MIC-3 is a protein from cotton (Gossypium), and the sequence used here may represent a single domain of it. The site addressed by the designs consisted of β-strands and the loops bordering them.

Target sequence: MACPPTHKVVKGELKNGSDDCLASLMYSNYQGAPVTIKKDSLPTPFAQNMLVDGLYGGLVYDVVRVKWIILWTTDCKVATKIIPTENHIVWEDIVSILQPYDSSDNLPLSCGGAFSAEAHIHANGDGSLNLTAQIMWSGCK

Starting sequence of the 91-residue minibinder: MSDFDQYLLRALRTYDERMAEFRKAVKEGNVKAVDRLYDYIDDQIDADDFVLNGYIEKDGLDDWKELVDRIIKEQQEELNKIYNKFKAENN

Predicted starting complex, target first:
Amino acid sequence: MACPPTHKVVKGELKNGSDDCLASLMYSNYQGAPVTIKKDSLPTPFAQNMLVDGLYGGLVYDVVRVKWIILWTTDCKVATKIIPTENHIVWEDIVSILQPYDSSDNLPLSCGGAFSAEAHIHANGDGSLNLTAQIMWSGCK
Amino acid sequence: MSDFDQYLLRALRTYDERMAEFRKAVKEGNVKAVDRLYDYIDDQIDADDFVLNGYIEKDGLDDWKELVDRIIKEQQEELNKIYNKFKAENN
């Protein structure tokens, strides 16, 4: 390597506001994400030390019958998306919705409930990134 | 095993692994690798401090606070001691 890659730390919190369900990690391209996010009122901390030459950080959580996708860049863009578990992830579609600072999604269910998700990103004064994200679900009962 | 326990064990193992790479770069006199690994490990220690303290607050683990603070401090001191000696000898 002619020039060492730079790195960037993302710190933040993930919150599971869903009814009585666990969010379980399916994919992360860097270590440091929580393996599970329990339903509770307090967010779960996380941090990842990213290599900037990859440009992206990404997380996928399994929540009941959906995949919850969070994608961000080292230049403070973020995307979140909810897809049914049986669907494969088309990363190009997630990249296409990256936008500065904030992202959200909503997935209605045929049973009358819905999932909603939001994600927020900003740069800290020390050059690290702050990422927060939440999923919410009112299930069919 | 709690999420705090799992993170702490991984953090300790990761630190040891990165420090082994760092010490190897120091022994070989590879200035670029030493500088890159120093910055990486320094930021990793800060990230671990953030996450571990986040769990302490979230899960009411105040009795772990003293141990976590000691681990973080000892890691920072070890990294800085080796790095500062290397930079003084290779300036």

All structures and effects on binding described here were computed, and none was measured. At the start, the binder laid its second helix across the site. Binder residues R36, Y40, D43 and Q44 met the target around P4, H7, V9 and N49. Further along, the binder's D46, F50 and V51 faced target K11, G12, F46 and A47, while its Y55 and K58 reached target L42, T44 and P45. Each step was compared with the parent sequence, meaning the best-ranked design up to that point, and its edits were carried forward only if it ranked better.

The first step combined V51S with Y55R and ranked far worse. In the parent sequence, V51 rested against target F46 and A47, and Y55 against target T44 and P45. The variant could not be placed reliably on the target. A small polar side chain and a charged one probably suited this largely nonpolar patch poorly, although their effects were not separated.

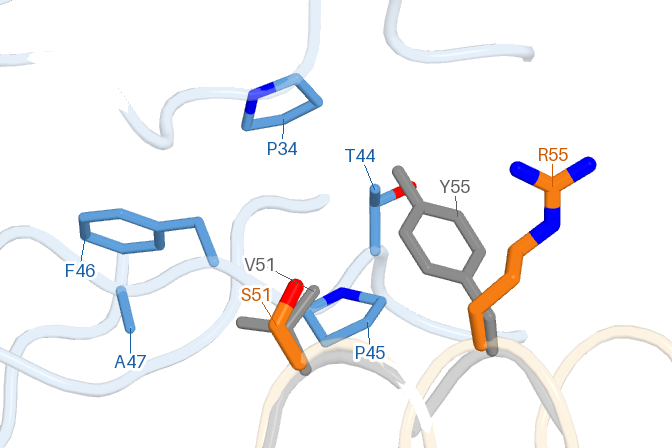
V51S and Y55R, overlaid on the parent pose near target T44, P45, F46 and A47, with old side chains in gray, new ones in orange and target residues in blue. Each close-up shows one of several predicted models, with close polar atoms joined by dashes; the description keeps to bonds found in a majority of the models.

F50V, made alone, also ranked far worse. The binder's phenylalanine had covered target K11 and G12, and with valine no dependable binding mode emerged. Glycine leaves room on a strand for a flat ring to lie close to the backbone, a space that a short, branched valine was presumably unable to fill.

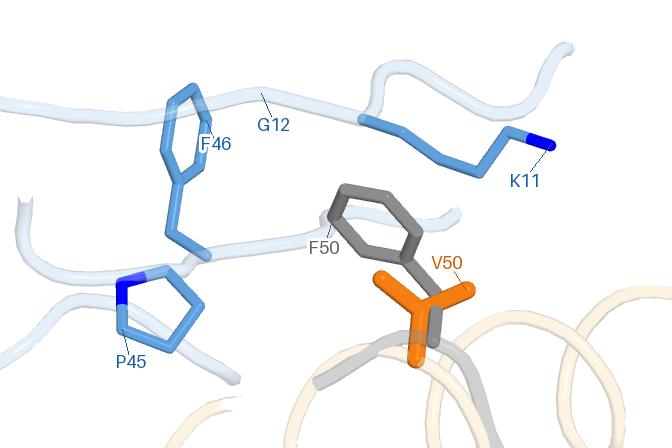
F50V beside target K11, G12, P45 and F46.

With Y40L, the ranking was essentially unchanged, and the parent sequence was retained. Leucine exchanged the tyrosine's packing against target H7 and N49 for contact with target V52, while binder contacts elsewhere with target P4, H7 and T44 lapsed. The hydrogen bond from the binder's backbone to target N49 survived, which may explain the tolerance, since such a bond needs no particular side chain.

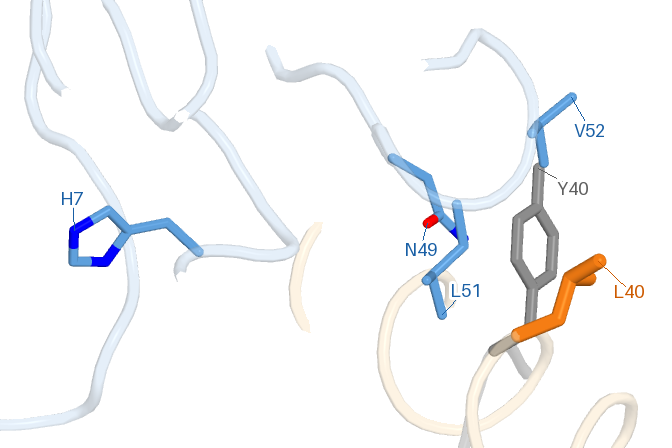
Y40L among target H7, N49, L51 and V52.

The pairing of F50Q and Y55L ranked far worse. It removed the aromatic rings lying on target K11 and G12 and on target T44 and P45, and left the binder's position uncertain. The result agreed with a need for a ring at binder position 50, but did not show whether leucine alone would be tolerated at 55.

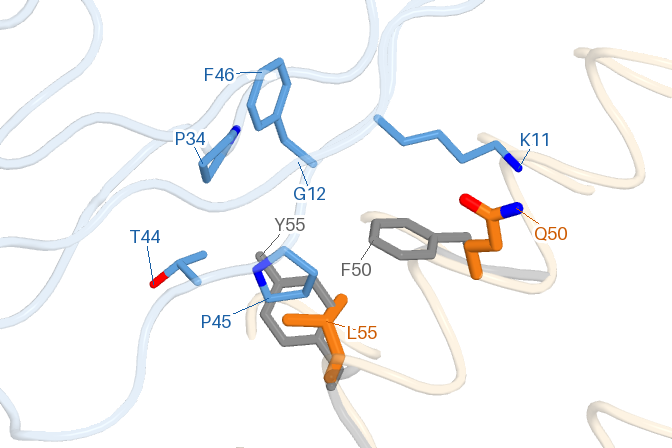
F50Q and Y55L, overlaid on the parent pose near target K11, G12, T44 and P45.

Next came R36I with V51W, which ranked far worse. Binder R36 had touched target P4, and V51 had fitted against target F46 and A47, but the variant gave no trustworthy complex. Tryptophan may have been too bulky for the valine's place, though the loss of arginine could also have contributed.

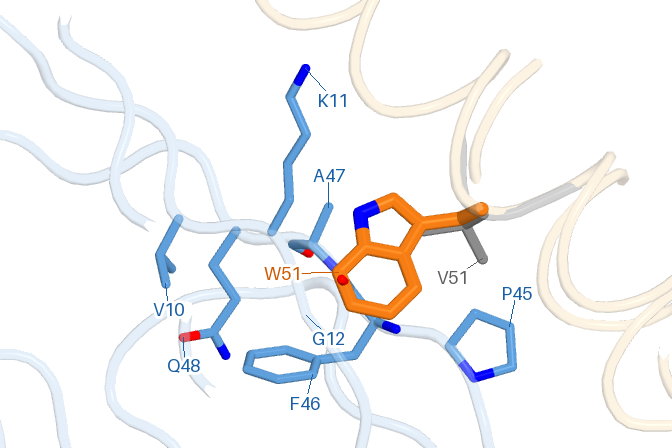
V51W, overlaid on the parent pose near target P45, F46, A47 and Q48.

A variant carrying Q44N and K58L likewise ranked far worse. Binder Q44 had formed a hydrogen bond with target N49, while K58 lay along target L42, T44 and P45. Both replacements were shorter, and leucine also lacked a polar tip. Lost reach was therefore a plausible cause, but there was no reliable pose in which to check it.

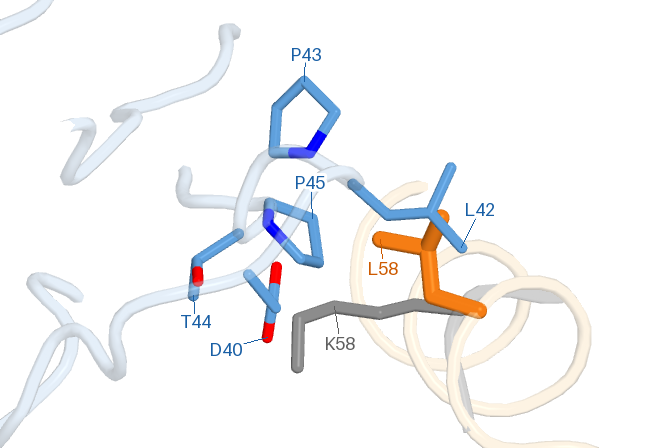
K58L, overlaid on the parent pose near target L42, P43, T44 and P45.

When Q44D was combined with V51A, the design again ranked far worse, and its placement was unresolved. Aspartate put a shorter, charged group where glutamine had bonded to target N49, and alanine offered less nonpolar surface to target F46 and A47. Either change could have been responsible.

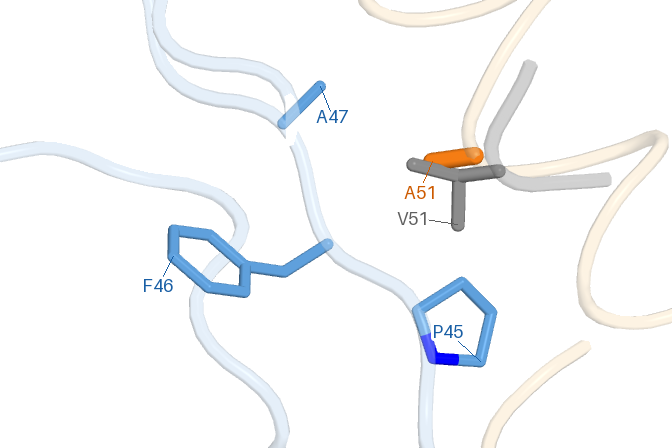
V51A beside target P45, F46 and A47.

The single edit K58R ranked far better, and this variant became the parent sequence. Arginine kept the lysine's contact with target L42 and replaced its packing against target T44 and P45 with a hydrogen bond to T44. The binder also shifted, losing the contact of its R36 with target P4, as well as the packing of its Y40 and the hydrogen bond of its D43 at target H7. Since the charge was unchanged, the predicted gain probably reflected arginine's longer reach and hydrogen-bonding geometry.

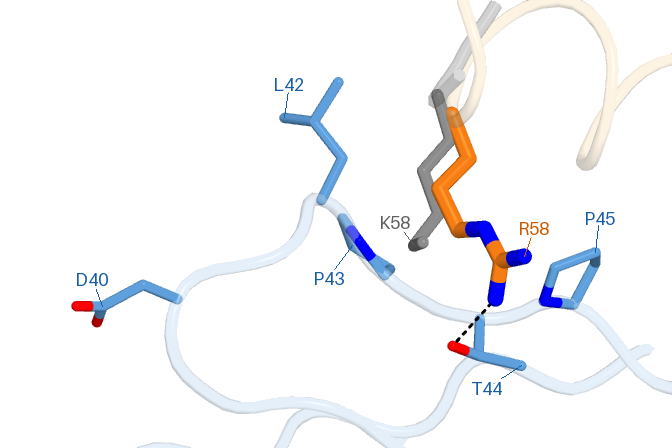
K58R among target L42, P43, T44 and P45.

On this background, V51L ranked worse. Valine had been touching target P45, F46 and A47, whereas leucine lost A47. New contacts between binder Y7, on the first helix, and target G32 did not compensate. The compact shape of valine appeared to matter here as well as its hydrophobicity.

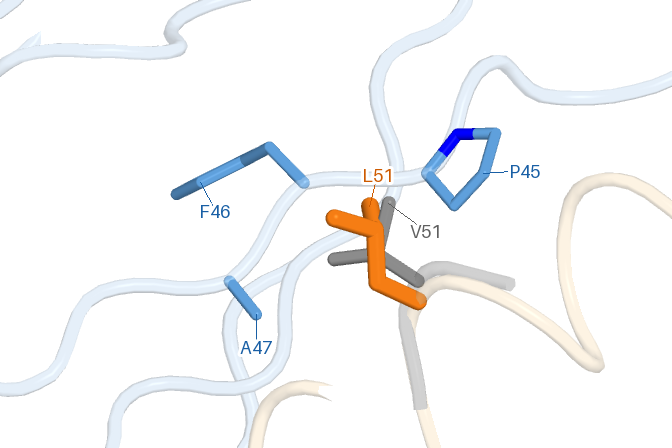
V51L facing target P45, F46 and A47.

R36M together with R58Y also ranked worse. Neither residue at binder position 36 held a steady contact. At 58, tyrosine lay against target P43 and P45, giving up the arginine's packing against target L42 and its bond to T44. The binder moved, and its D59 gained a salt bridge with target K38. These changes pointed to position 58 as the likelier cause, without isolating it.

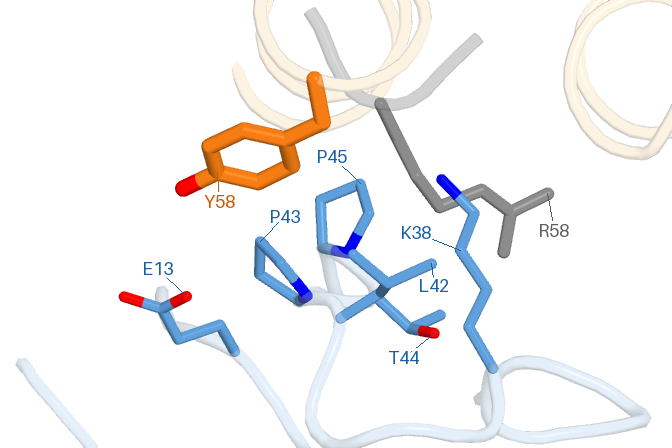
R58Y near target K38, L42, P43, T44 and P45.

D39N ranked about level with the parent sequence and was not adopted. Aspartate and asparagine each only grazed target L51, so removing the charge seemed to matter little in this pose.

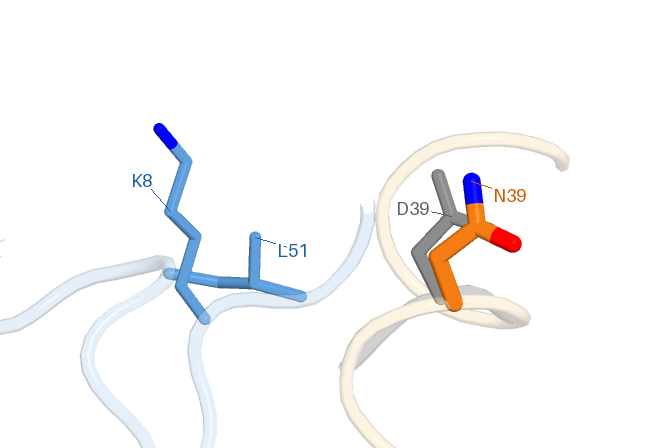
D39N near target K8 and L51.

The step that joined R10L with R36F ranked better, and both edits were carried forward. On the binder's first helix, leucine preserved the arginine's contact with target Q31. On the second, phenylalanine settled against target loop residues P5 and T6, where arginine had found no stable partner. Binder D3 also gained a hydrogen bond to target T36, and binder Y7 and Y40 packed against target G32 and H7, respectively. The broader footprint may explain the improvement, which could be credited only to the pair.

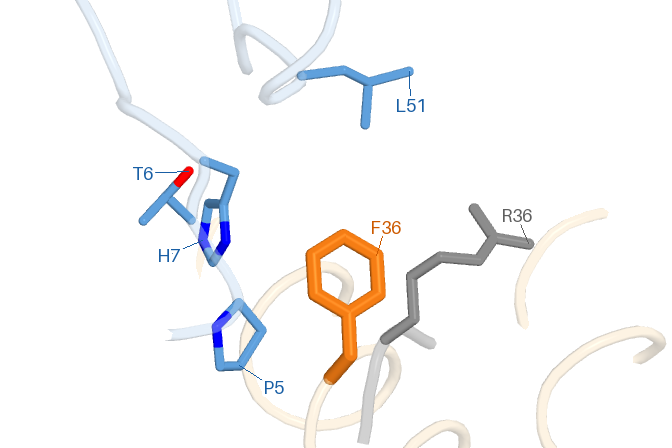
R36F beside target P5, T6, H7 and L51.

Q44I with V51L ranked far worse than this new parent sequence, and no convincing complex was obtained. The isoleucine side chain could not reproduce the glutamine's hydrogen bond to target N49. Because V51L alone had cost less, the edit at binder position 44 probably added to the penalty, although the backgrounds differed.

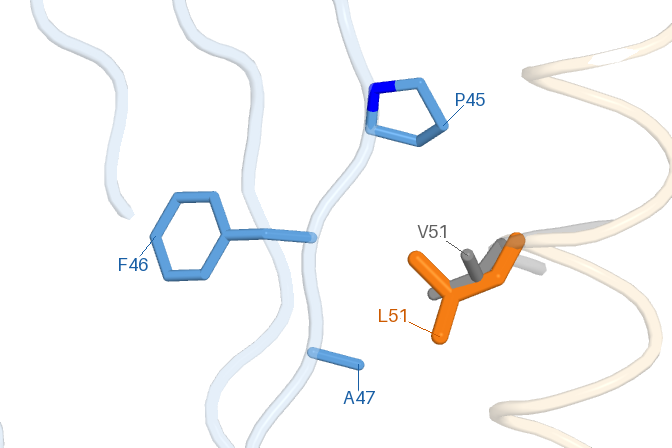
V51L with target P45, F46 and A47.

Introducing D43E and F50Y gave a design that ranked worse. Glutamate still lay against target H7 and V9 but lost the aspartate's hydrogen bond to H7. Tyrosine retained the ring's contacts with target K11 and G12 and added a bond to the G12 backbone, while binder Q44 lost its bond to target N49. The slightly longer side chains may have disturbed the existing polar contacts.

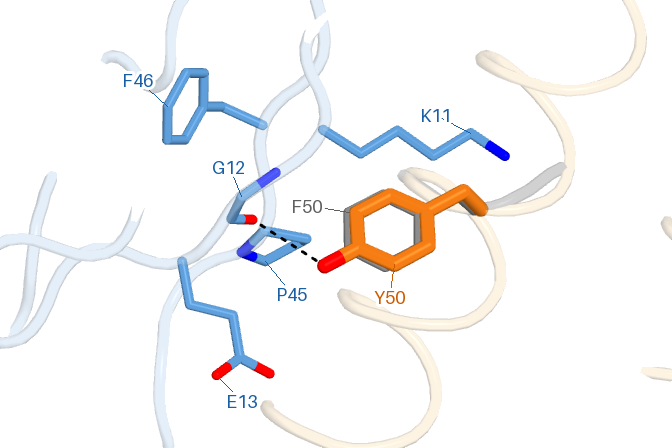
F50Y over target K11, G12, E13 and F46.

G54N and R58V, made together, ranked far worse. Asparagine packed against target P45, which glycine had only brushed. Valine touched target K38 and P43, but lost the arginine's packing against target L42 and T44 and its hydrogen bonds to T44 and the backbone of target T36. The salt bridge from binder D46 to target K11 also disappeared. Removing the long hydrogen-bond donor was a likely cause, though crowding at binder position 54 could not be excluded.

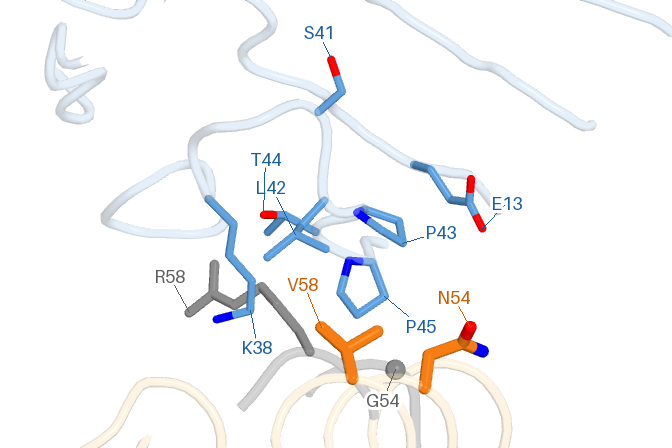
G54N and R58V near target K38, L42, P43, T44 and P45.

D39N was then paired with D43K; the variant ranked better and became the parent sequence. Where aspartate had scarcely reached target H7, asparagine packed against target P5 and T6 and formed hydrogen bonds with the backbone and side chains of T6 and H7. Lysine kept the packing against target H7 and V9, without the former hydrogen bond. Elsewhere, binder D35 and F50 gained contacts with target C3 and F46, while some others lapsed, including the bond from binder D3 to target T36. An amide can both donate and accept hydrogen bonds, which may suit this stretch of backbone. As D39N alone had been neutral earlier, however, the gain may have depended on D43K, the intervening edits, or both.

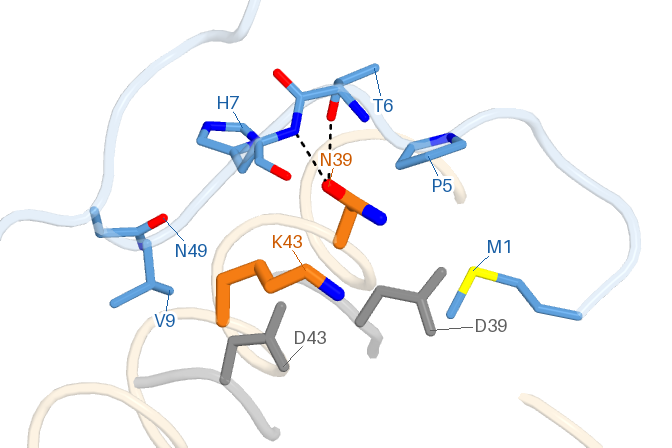
D39N and D43K beside target P5, T6, H7 and V9.

F50W ranked worse. Tryptophan stayed against target K11 and made hydrogen bonds to the backbone of target G12 and F46, but lost the phenylalanine's packing against those residues. Binder D35, F36 and N39 also lost packing against target C3, T6 and P5, respectively. The larger ring seemed to fit less well despite its added polar contacts.

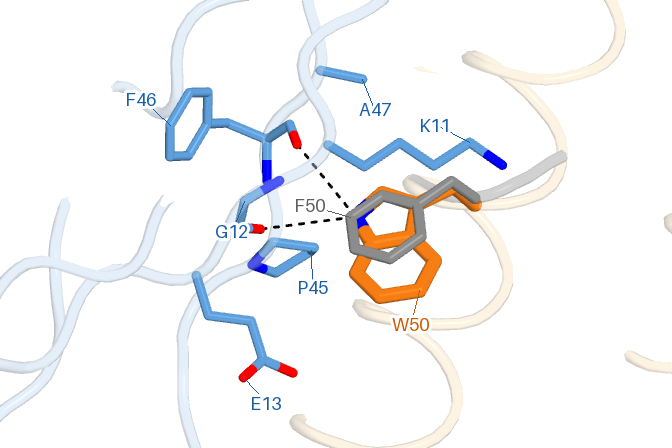
F50W over target K11, G12, P45 and F46.

The combination of D42E and A47V ranked worse as well. Binder position 42 made no lasting contact with either side chain. At binder position 47, alanine had lightly touched target V9 and A47, and valine pressed against both and against target N49. Binder Y40 and R58 gained packing, but D35 lost target C3 and F36 lost target T6 and H7. Added bulk beneath the helix may have eased it away from the target's N-terminal segment, although A47V was not tested alone.

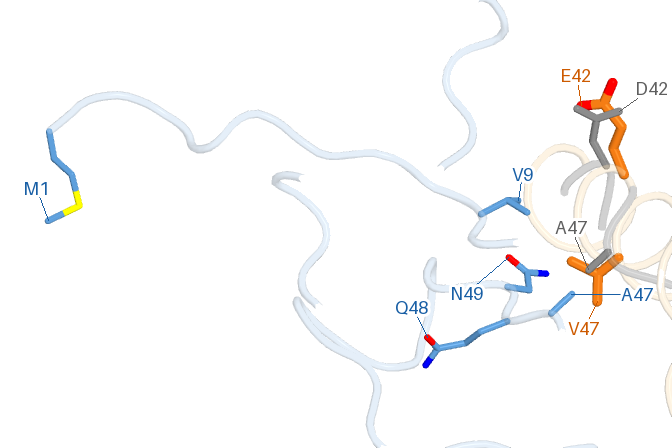
D42E and A47V near target M1, V9, A47 and N49.

With K43P, the design ranked worse. Proline touched target N49 instead of the lysine's partners, target H7 and V9, and binder D35 and F36 again lost their contacts with target C3, T6 and H7. Proline lacks the backbone hydrogen needed for regular helical bonding, so it probably distorted this part of the second helix.

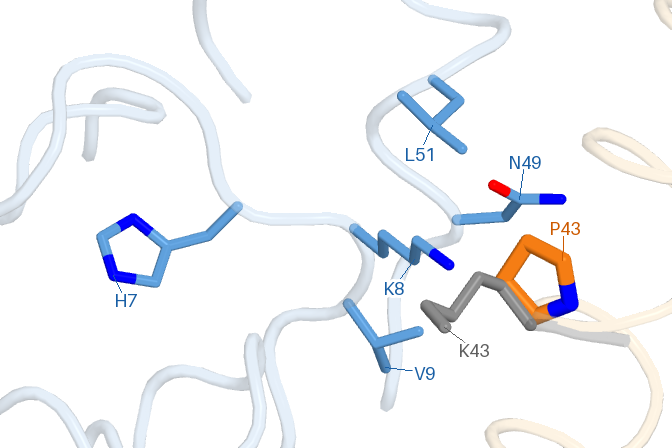
K43P among target H7, V9, N49 and L51.

The best design overall carried R10L, R36F, D39N, D43K and K58R. It ranked far better than the start, and its interface was predicted with confidence.

Final sequence: MSDFDQYLLLALRTYDERMAEFRKAVKEGNVKAVDFLYNYIDKQIDADDFVLNGYIERDGLDDWKELVDRIIKEQQEELNKIYNKFKAENN

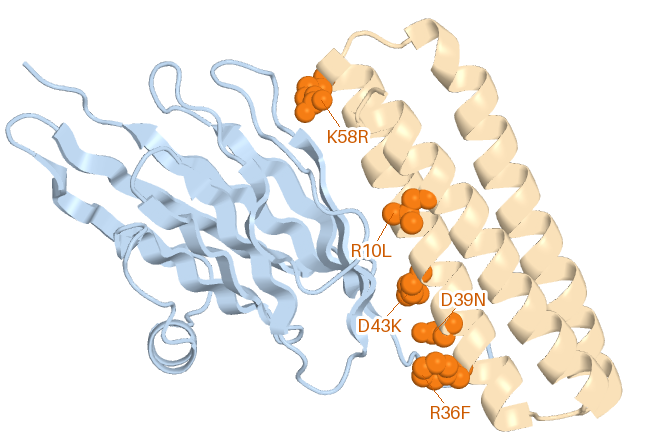
The final complex, with the target in pale blue, the binder in pale orange and side chains that differ from the start as orange spheres.

Taken together, the predictions favored a helix laid across the strands of MIC-3, with a closely fitted nonpolar center and hydrogen bonds on either side. At the center, they preferred phenylalanine at binder position 50, over target K11, G12 and F46, and valine at 51, against target F46 and A47. On one side, arginine at 58, packed against target L42 and bonded to T44, gave the clearest gain from a single edit. On the other, the favored design kept glutamine at 44 to bond with target N49. It also kept tyrosine at 55 and small residues at 47 and 54, although these, like position 44, were changed only alongside other edits.

Near the target's N-terminal segment, the predictions favored an aromatic ring at binder position 36, an amide at 39 and lysine at 43, accompanied by leucine at 10 on the first helix; all of these were adopted in pairs. Position 40, which bonded through its backbone, accepted either tyrosine or leucine. The computed rankings argued against resizing the side chains at 50 or 51, replacing the arginine at 58 with a short or aromatic residue, and placing proline within the contacting helix. They also cautioned against judging an edit by its new contacts alone, since several variants that gained a contact locally lost others and ranked worse.